The binder covers a patch of VgrG, the type VI secretion system tip protein of Enterobacterales, where leucine and isoleucine side chains from a helix and nearby loops lie beside strands bearing charged and polar residues.

Target sequence: MSAKERFFKKVQQNNDRTPPGKNSVEAEIRLFRLRMDALAQQISQWFAESSIEVILSTKHIHDLSTIGYSLSSGICRYDITAIRLQNGDRSVSITPEQFCCETETGRVVMQATAPGFSQVFYLSMAPETGWFIRRERQSVKENAIMTEDLFFQAVDCLA

Starting design, an 85-residue minibinder: SRDYKIAKILKKIIKILIKILEIALEGKIKGEIFEILEEFFEIMVDTLEYLMKRDKSGKNEKILREVRDLLIEYQRLLNKLERVQ

Predicted complex (target, then binder):
């Protein structure tokens, strides 16, 4: 390993151990916002020619999870897209709640509701453009990649 | 200190409002209560942020972290109430 390679490896190691900066948190929140917008677009495409109504709204979040392990991170405030699917008295809401949750990034709650029926799922950001999904009572270790098939299983009550 | 006393008062208020949220989640309070509880959340978050900015020495870090943790609990209950309305 050359002196140049050792130098930049050391720089990288020091950057990885640097306490989280505000710019890094802001960039992650922008990614979360973009990922919700992309999810909303995908869902809108899936239901575009159906009787199921896709309603998009903006939620203003006061995000306390960015305080995390140190008060120096501060509170972050941002607008983010929320999604509601409606078919008569049946609905599914997909609502972002906070950026950072213990072992997951991007806490999003999906609640499916129909007469006599209610079920809650948690979504979180997976690598690249994917989403993890799990039932409310499942642990993070039981997260699955939310494929198209799993999404339609989760929203089955709309049919 | 004054800021410590303010933080302790804020902590007590949040605990009371959490109990009100729990009663509302049992279906015993309906209607406009959600918007009121949401406004309280915003005020309490602003108060926490003010106290955090003043605590340059970090001497109040423990009580401020306790307030933050209660506000996170409050927010989760508030989000739950919004979903069941």
């Amino acid at each position: 390993m050359s002196a140049k390679e050792r130098f930049f490896k050391k720089v990288q190691q020091n950057n990885d151990r640097t306490p989280p900066g505000k710019n890094s948190v802001e960039a992650e929140i922008r990614l979360f916002r973009l990922r919700m917008d992309a999810l909303a677009q995908q869902i809108s495409q899936w239901f575009a020619e159906s009787s199921i109504e896709v309603i998009l709204s903006t939620k203003h979040i006061h995000d306390l999870s960015t305080i995390g392990y140190s008060l120096s991170s501060g509170i972050c405030r941002y607008d983010i897209t929320a999604i509601r699917l409606q078919n008569g008295d049946r609905s599914v809401s997909i609502t972002p709640e906070q950026f950072c949750c213990e072992t997951e990034t991007g806490r999003v709650v999906m609640q499916a509701t129909a007469p006599g029926f209610s079920q809650v799922f948690y979504l979180s950001m997976a690598p690249e453009t994917g989403w993890f999904i799990r039932r409310e009572r499942q642990s993070v270790k039981e997260n699955a990649i939310m494929t198209e098939d799993l999404f339609f299983q989760a929203v089955d009550c709309l049919a | 200190s004054r800021d410590y006393k303010i933080a302790k008062i804020l902590k007590k208020i949040i605990k009371i409002l959490i109990k009100i949220l729990e009663i509302a989640l049992e279906g015993k309070i309906k209607g406009e209560i959600f918007e009121i509880l949401e406004e309280f959340f915003e005020i309490m978050v602003d108060t926490l942020e003010y106290l955090m900015k003043r605590d340059k020495s970090g001497k109040n870090e423990k009580i401020l972290r306790e307030v933050r943790d209660l506000l996170i609990e409050y927010q989760r209950l508030l989000n739950k109430l919004e979903r069941v309305q």

The binder meets this surface with its second and third helices. All structures and effects on binding described here are computational predictions, not measurements. Each candidate is built on, and compared with, the best design so far, called the reference.

The first candidate is F41→I + N79→E. In helix 2, F41 rests against target H62 and L64; in helix 3, N79 hydrogen-bonds to target K59 and touches target E97. Predicted affinity falls. I41 makes no lasting contact, and E79 pairs with K59 but brings negative charge beside E97, which loses its salt bridge to binder R83. Either the missing ring or the repulsion could be responsible.

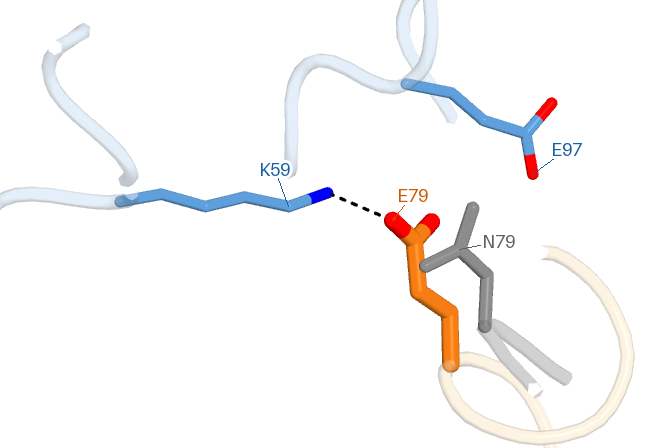
N79→E, with the old side chain in gray, the new one in orange, and target K59 and E97 in blue. The close-ups each come from a single predicted structure, whose polar contacts are dashed; the description keeps to bonds found in a majority of the models.

E49→R + R76→L replaces a helix 2 glutamate that contacts target I75 and pairs with target R77, along with a helix 3 arginine near target R107. Predicted affinity decreases. R49 still reaches I75 but now faces a like charge in R77. That reversal probably outweighs the gains, which include L76 lying against target E97.

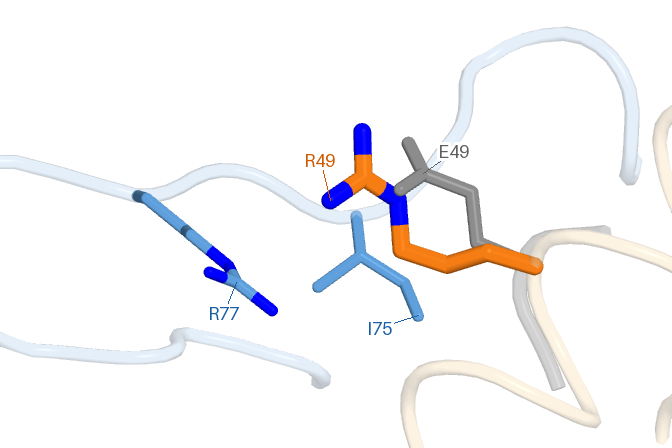
E49→R beside target I75 and R77.

E42→Q changes a helix 2 residue that leans on target H62. The substitution is predicted to diminish binding. Q42 only grazes the histidine. Because the two side chains are nearly the same size, the negative charge seems to help hold this contact.

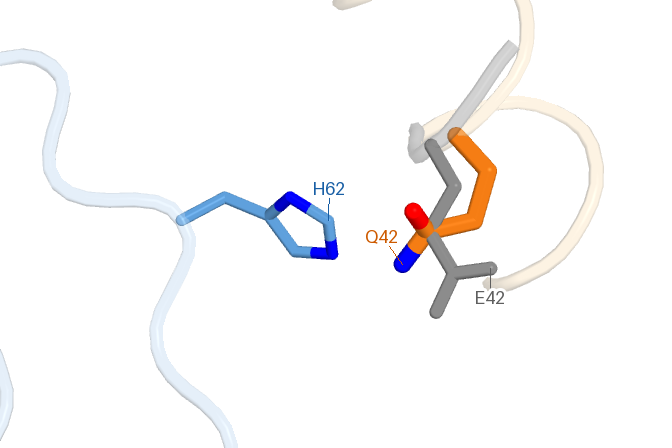
E42→Q next to target H62.

In L37→F + R76→E, the helix 2 leucine has no stable target contact, while the arginine sits near target R107. Predicted affinity falls. Neither new residue engages the target, and binder R83 loses its hydrogen bond to target Q111. Reversing an apparently repulsive charge thus creates no salt bridge here, although the bulkier F37 may share the blame.

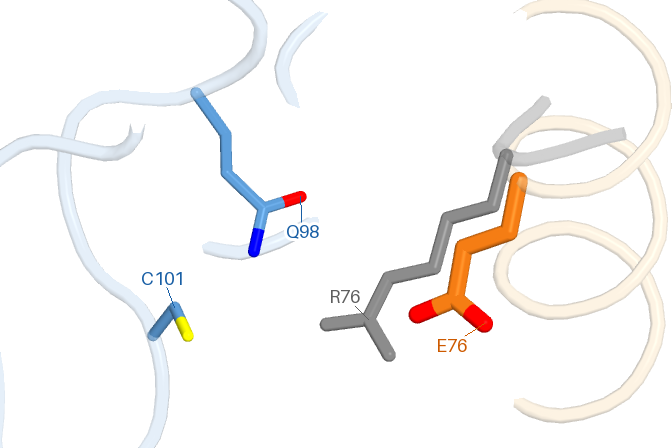
R76→E with target Q98 and C101.

R68→K + R83→I alters two helix 3 arginines. R68 lies against target I67, while R83 forms a salt bridge with target E97, touches target V109 and hydrogen-bonds to target Q111. The result is a decrease in predicted affinity. K68 retains I67, I83 settles against target S93 and Q111 without polar bonds, and binder N79 slips off E97. The cost could come from either substitution.

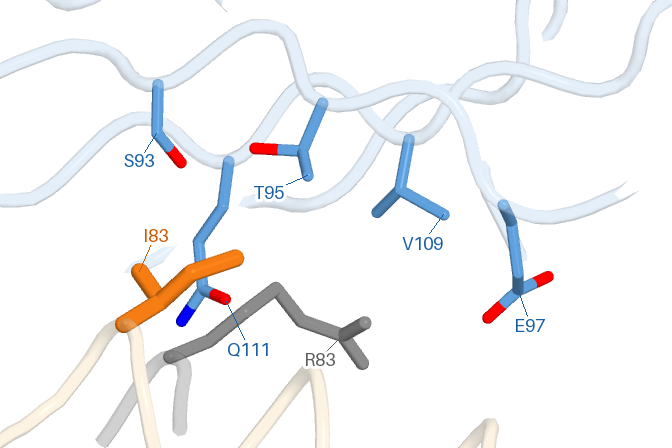
R83→I among target S93, T95, E97, V109 and Q111.

Next is E38→K + E49→D, both in helix 2. E38 has no consistent partner, whereas E49 meets target I75 and R77. Predicted affinity decreases. D49 keeps both the packing and the salt bridge, and K38 remains unengaged, so the contacts offer no clear explanation.

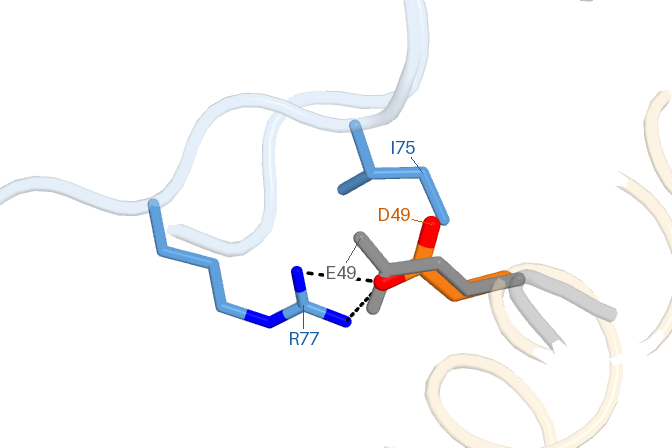
E49→D beside target I75 and R77.

E49→Y + R83→K changes the binder's salt-bridge partners for target R77 and E97, respectively. Predicted affinity falls sharply. The binder can no longer be placed reliably on the target, so no new contacts can be described. Exchanging the acid at position 49 for a bulky neutral ring is a plausible cause, but the lysine may contribute.

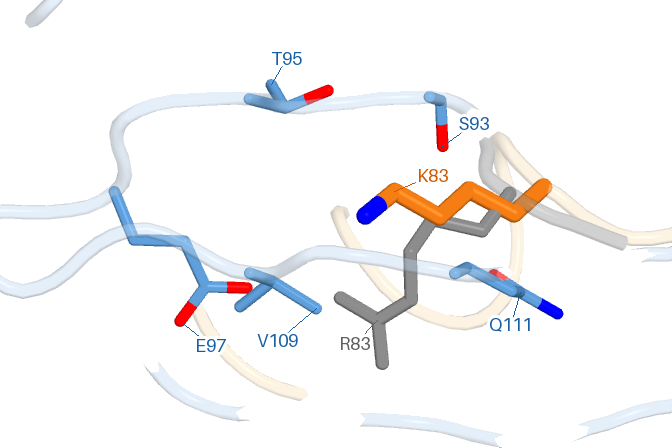
R83→K with target S93, T95, E97, V109 and Q111.

E61→Y + I72→Y puts two tyrosines on helix 3, where E61 has no regular contact and I72 rests on target L64. The pair is predicted to diminish binding. Y61 reaches target L71, Y72 leaves L64 to hydrogen-bond with target Q98, and binder R83 loses its hydrogen bond to target Q111. The new contacts may be poor compensation for hydrophobic packing on L64.

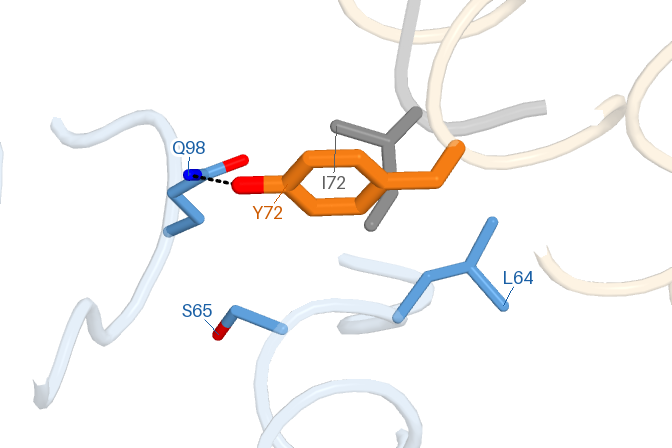
I72→Y near target L64, S65 and Q98.

D46→Q + M52→S, in helix 2, replaces an aspartate paired with target R77 and a methionine lying on target I67. Predicted affinity falls. Q46 has no dependable contact, and S52 touches target L71 instead of I67. Losing the charge pair, the nonpolar cover or both probably costs more than a new hydrogen bond from binder E42 to target H62 returns.

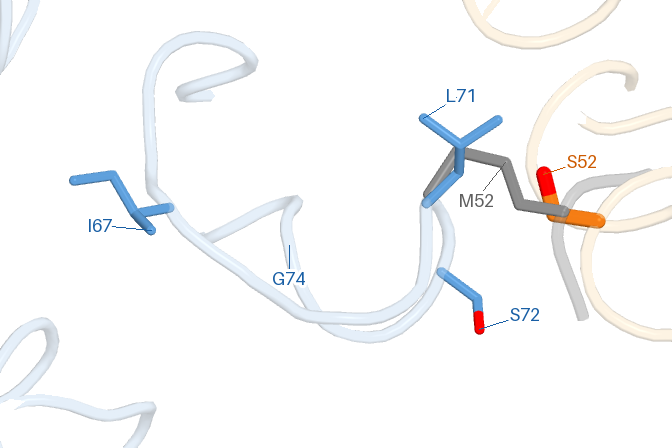
M52→S with target I67, L71, S72 and G74.

E49→D now appears alone, shortening the acid that meets target I75 and R77 by one carbon. Predicted affinity decreases. Both contacts survive, and binder M52 even adds one with target G74. The contacts do not account for the loss, though glutamate's longer reach may allow better geometry. The earlier decrease with this substitution therefore need not have involved E38→K.

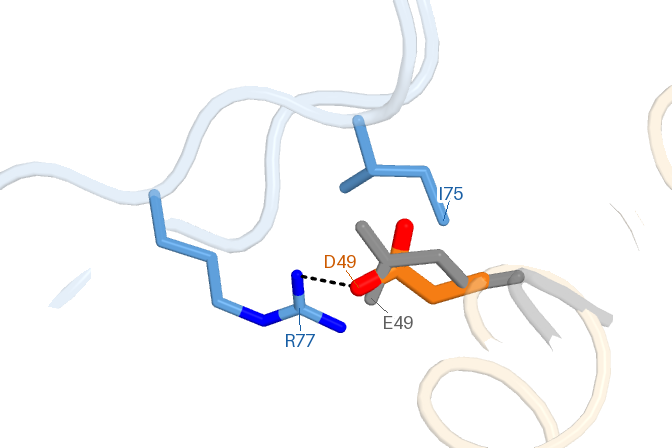
E49→D as a single substitution, with target I75 and R77.

R65→Y changes a helix 3 arginine that only brushes target Y69. Predicted affinity rises, and this candidate becomes the reference. Y65 lies against target I67, and binder R68 gains a hydrogen bond to the I67 backbone. The ring likely gives this loop isoleucine a better packing surface than the flexible, charged arginine does.

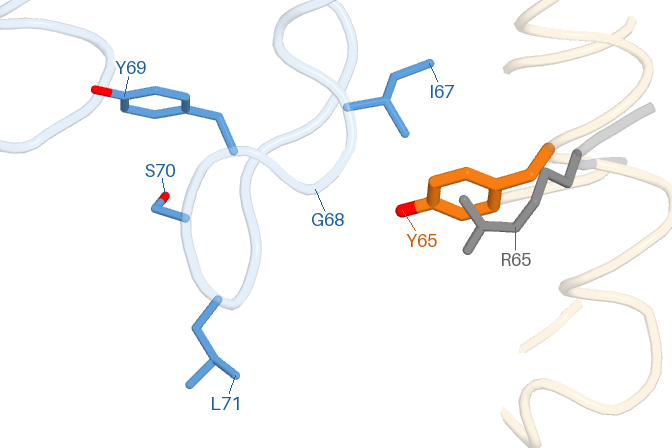
R65→Y beside target I67, G68, Y69, S70 and L71.

With Y65 carried forward, the next candidate is R76→K + R83→L. In the reference, R76 hydrogen-bonds to target Q98 near target R107, and R83 bonds to target E97 and Q111. Predicted affinity is essentially unchanged, and the reference stays. K76 rests on E97, L83 skims target S93 and Q111, and binder F41 regains contact with target H62. The polar bonds of R83 appear dispensable, at least in this combination.

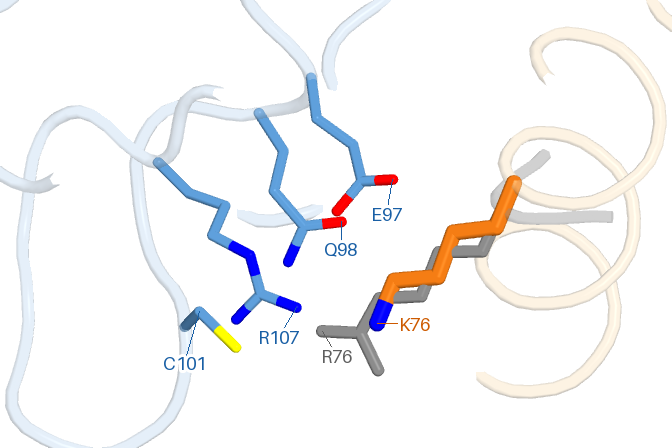
R76→K among target E97, Q98, C101 and R107.

R76→S puts a small residue in place of the arginine that bonds to target Q98. This is predicted to diminish binding. Serine makes no sustained contact, which suggests that reaching the target's strands is worth more than escaping the like charge of target R107.

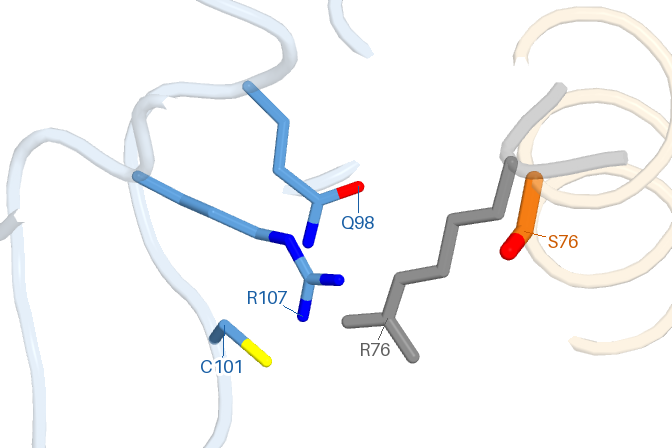
R76→S with target Q98, C101 and R107.

V45→L + N79→E enlarges a helix 2 valine resting on target L64 and puts an acid in place of the asparagine by target K59 and E97. Predicted affinity falls steeply. L45 touches target H62, L64 and I75, but binder F41 loses L64, and E79 again pairs with K59 while facing the like charge of E97. Crowding and repulsion are both plausible, and their effects cannot be separated.

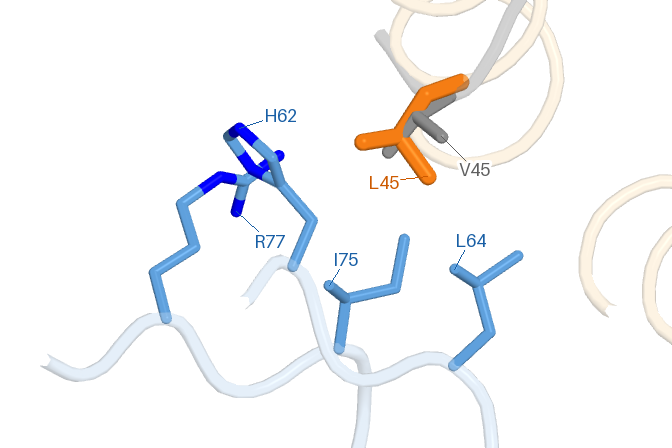
V45→L among target H62, L64, I75 and R77.

L48→Q + R83→V replaces a helix 2 leucine in light contact with target L64 and I67, and the arginine bonded to target E97 and Q111. Predicted affinity increases, and both substitutions join the reference. Q48 only grazes target I67 and I75, as V83 does target S93 and Q111. Binder F41 picks up target H62, while binder N79 loses its packing against E97 but hydrogen-bonds to it. The binder may seat itself better, but the new side chains' faint contacts do not explain the gain, and neither can be credited alone.

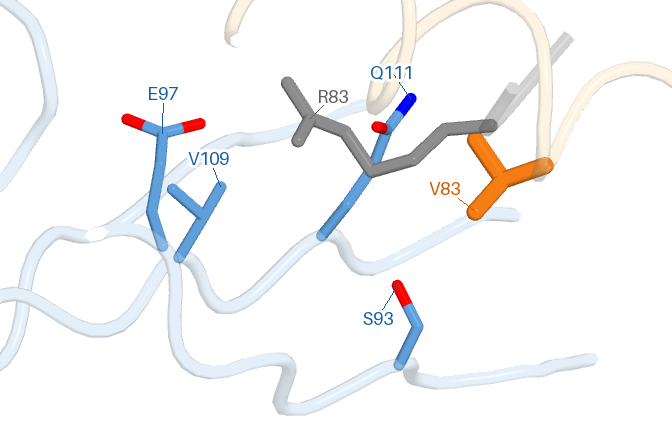
R83→V with target S93, E97, V109 and Q111.

N79→R replaces the asparagine that now hydrogen-bonds to both target K59 and E97. A large decrease in predicted affinity follows. R79 bonds to the backbone of target H60 instead, and on helix 2, binder E42 and V45 lose target H62 and L64, respectively. A long, positive side chain probably fits poorly beside K59 and shifts the binder.

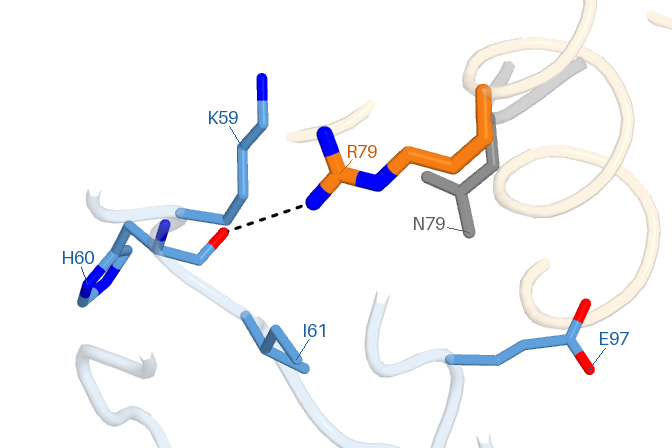
N79→R near target K59, H60, I61 and E97.

The best design overall carries L48→Q + R65→Y + R83→V. Its predicted affinity is far above that of the starting design, and its interface is modelled with confidence.

Final sequence: SRDYKIAKILKKIIKILIKILEIALEGKIKGEIFEILEEFFEIMVDTQEYLMKRDKSGKNEKILYEVRDLLIEYQRLLNKLEVVQ

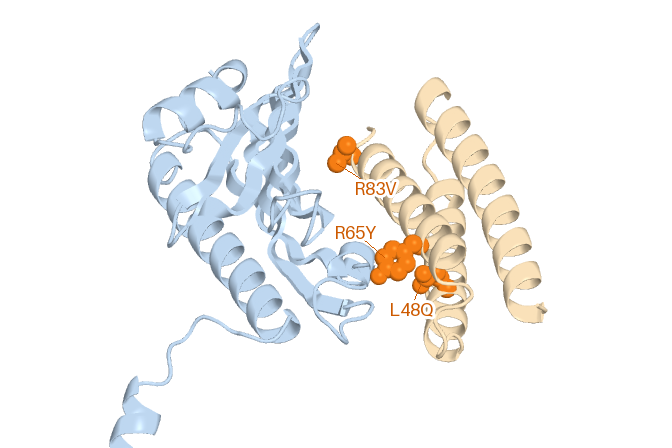
The final complex, with the target in pale blue, the binder in pale orange, and binder Q48, Y65 and V83 as orange spheres.

The predictions favor a binder that covers the target's exposed hydrophobic residues. Binder F41, V45, L71 and I72 gather around target L64, while binder M52, Y65 and R68 cover target I67; the tyrosine at 65 is the only substitution predicted to boost binding on its own. Around this center, they favor matched polar groups: binder D46 and E49 facing target R77, with glutamate preferred to aspartate at 49; binder E42 against target H62 and binder Q75 bonded to its backbone; and binder E82 paired with target K59. Position 79 appears to suit a small neutral amide that can bond to both target K59 and E97, and position 76 a long, basic side chain that reaches target E97 or Q98. Position 83 needs no salt bridge, at least when valine there accompanies glutamine at 48.

The clearest things to avoid, each predicted to diminish binding alone, are neutralizing binder E42, shortening E49, cutting R76 to serine and placing arginine at 79. Paired substitutions argue more tentatively against an acid at 79, removing the acids at 46 or 49, smaller residues at 41 or 52, and larger ones at 45 or 72.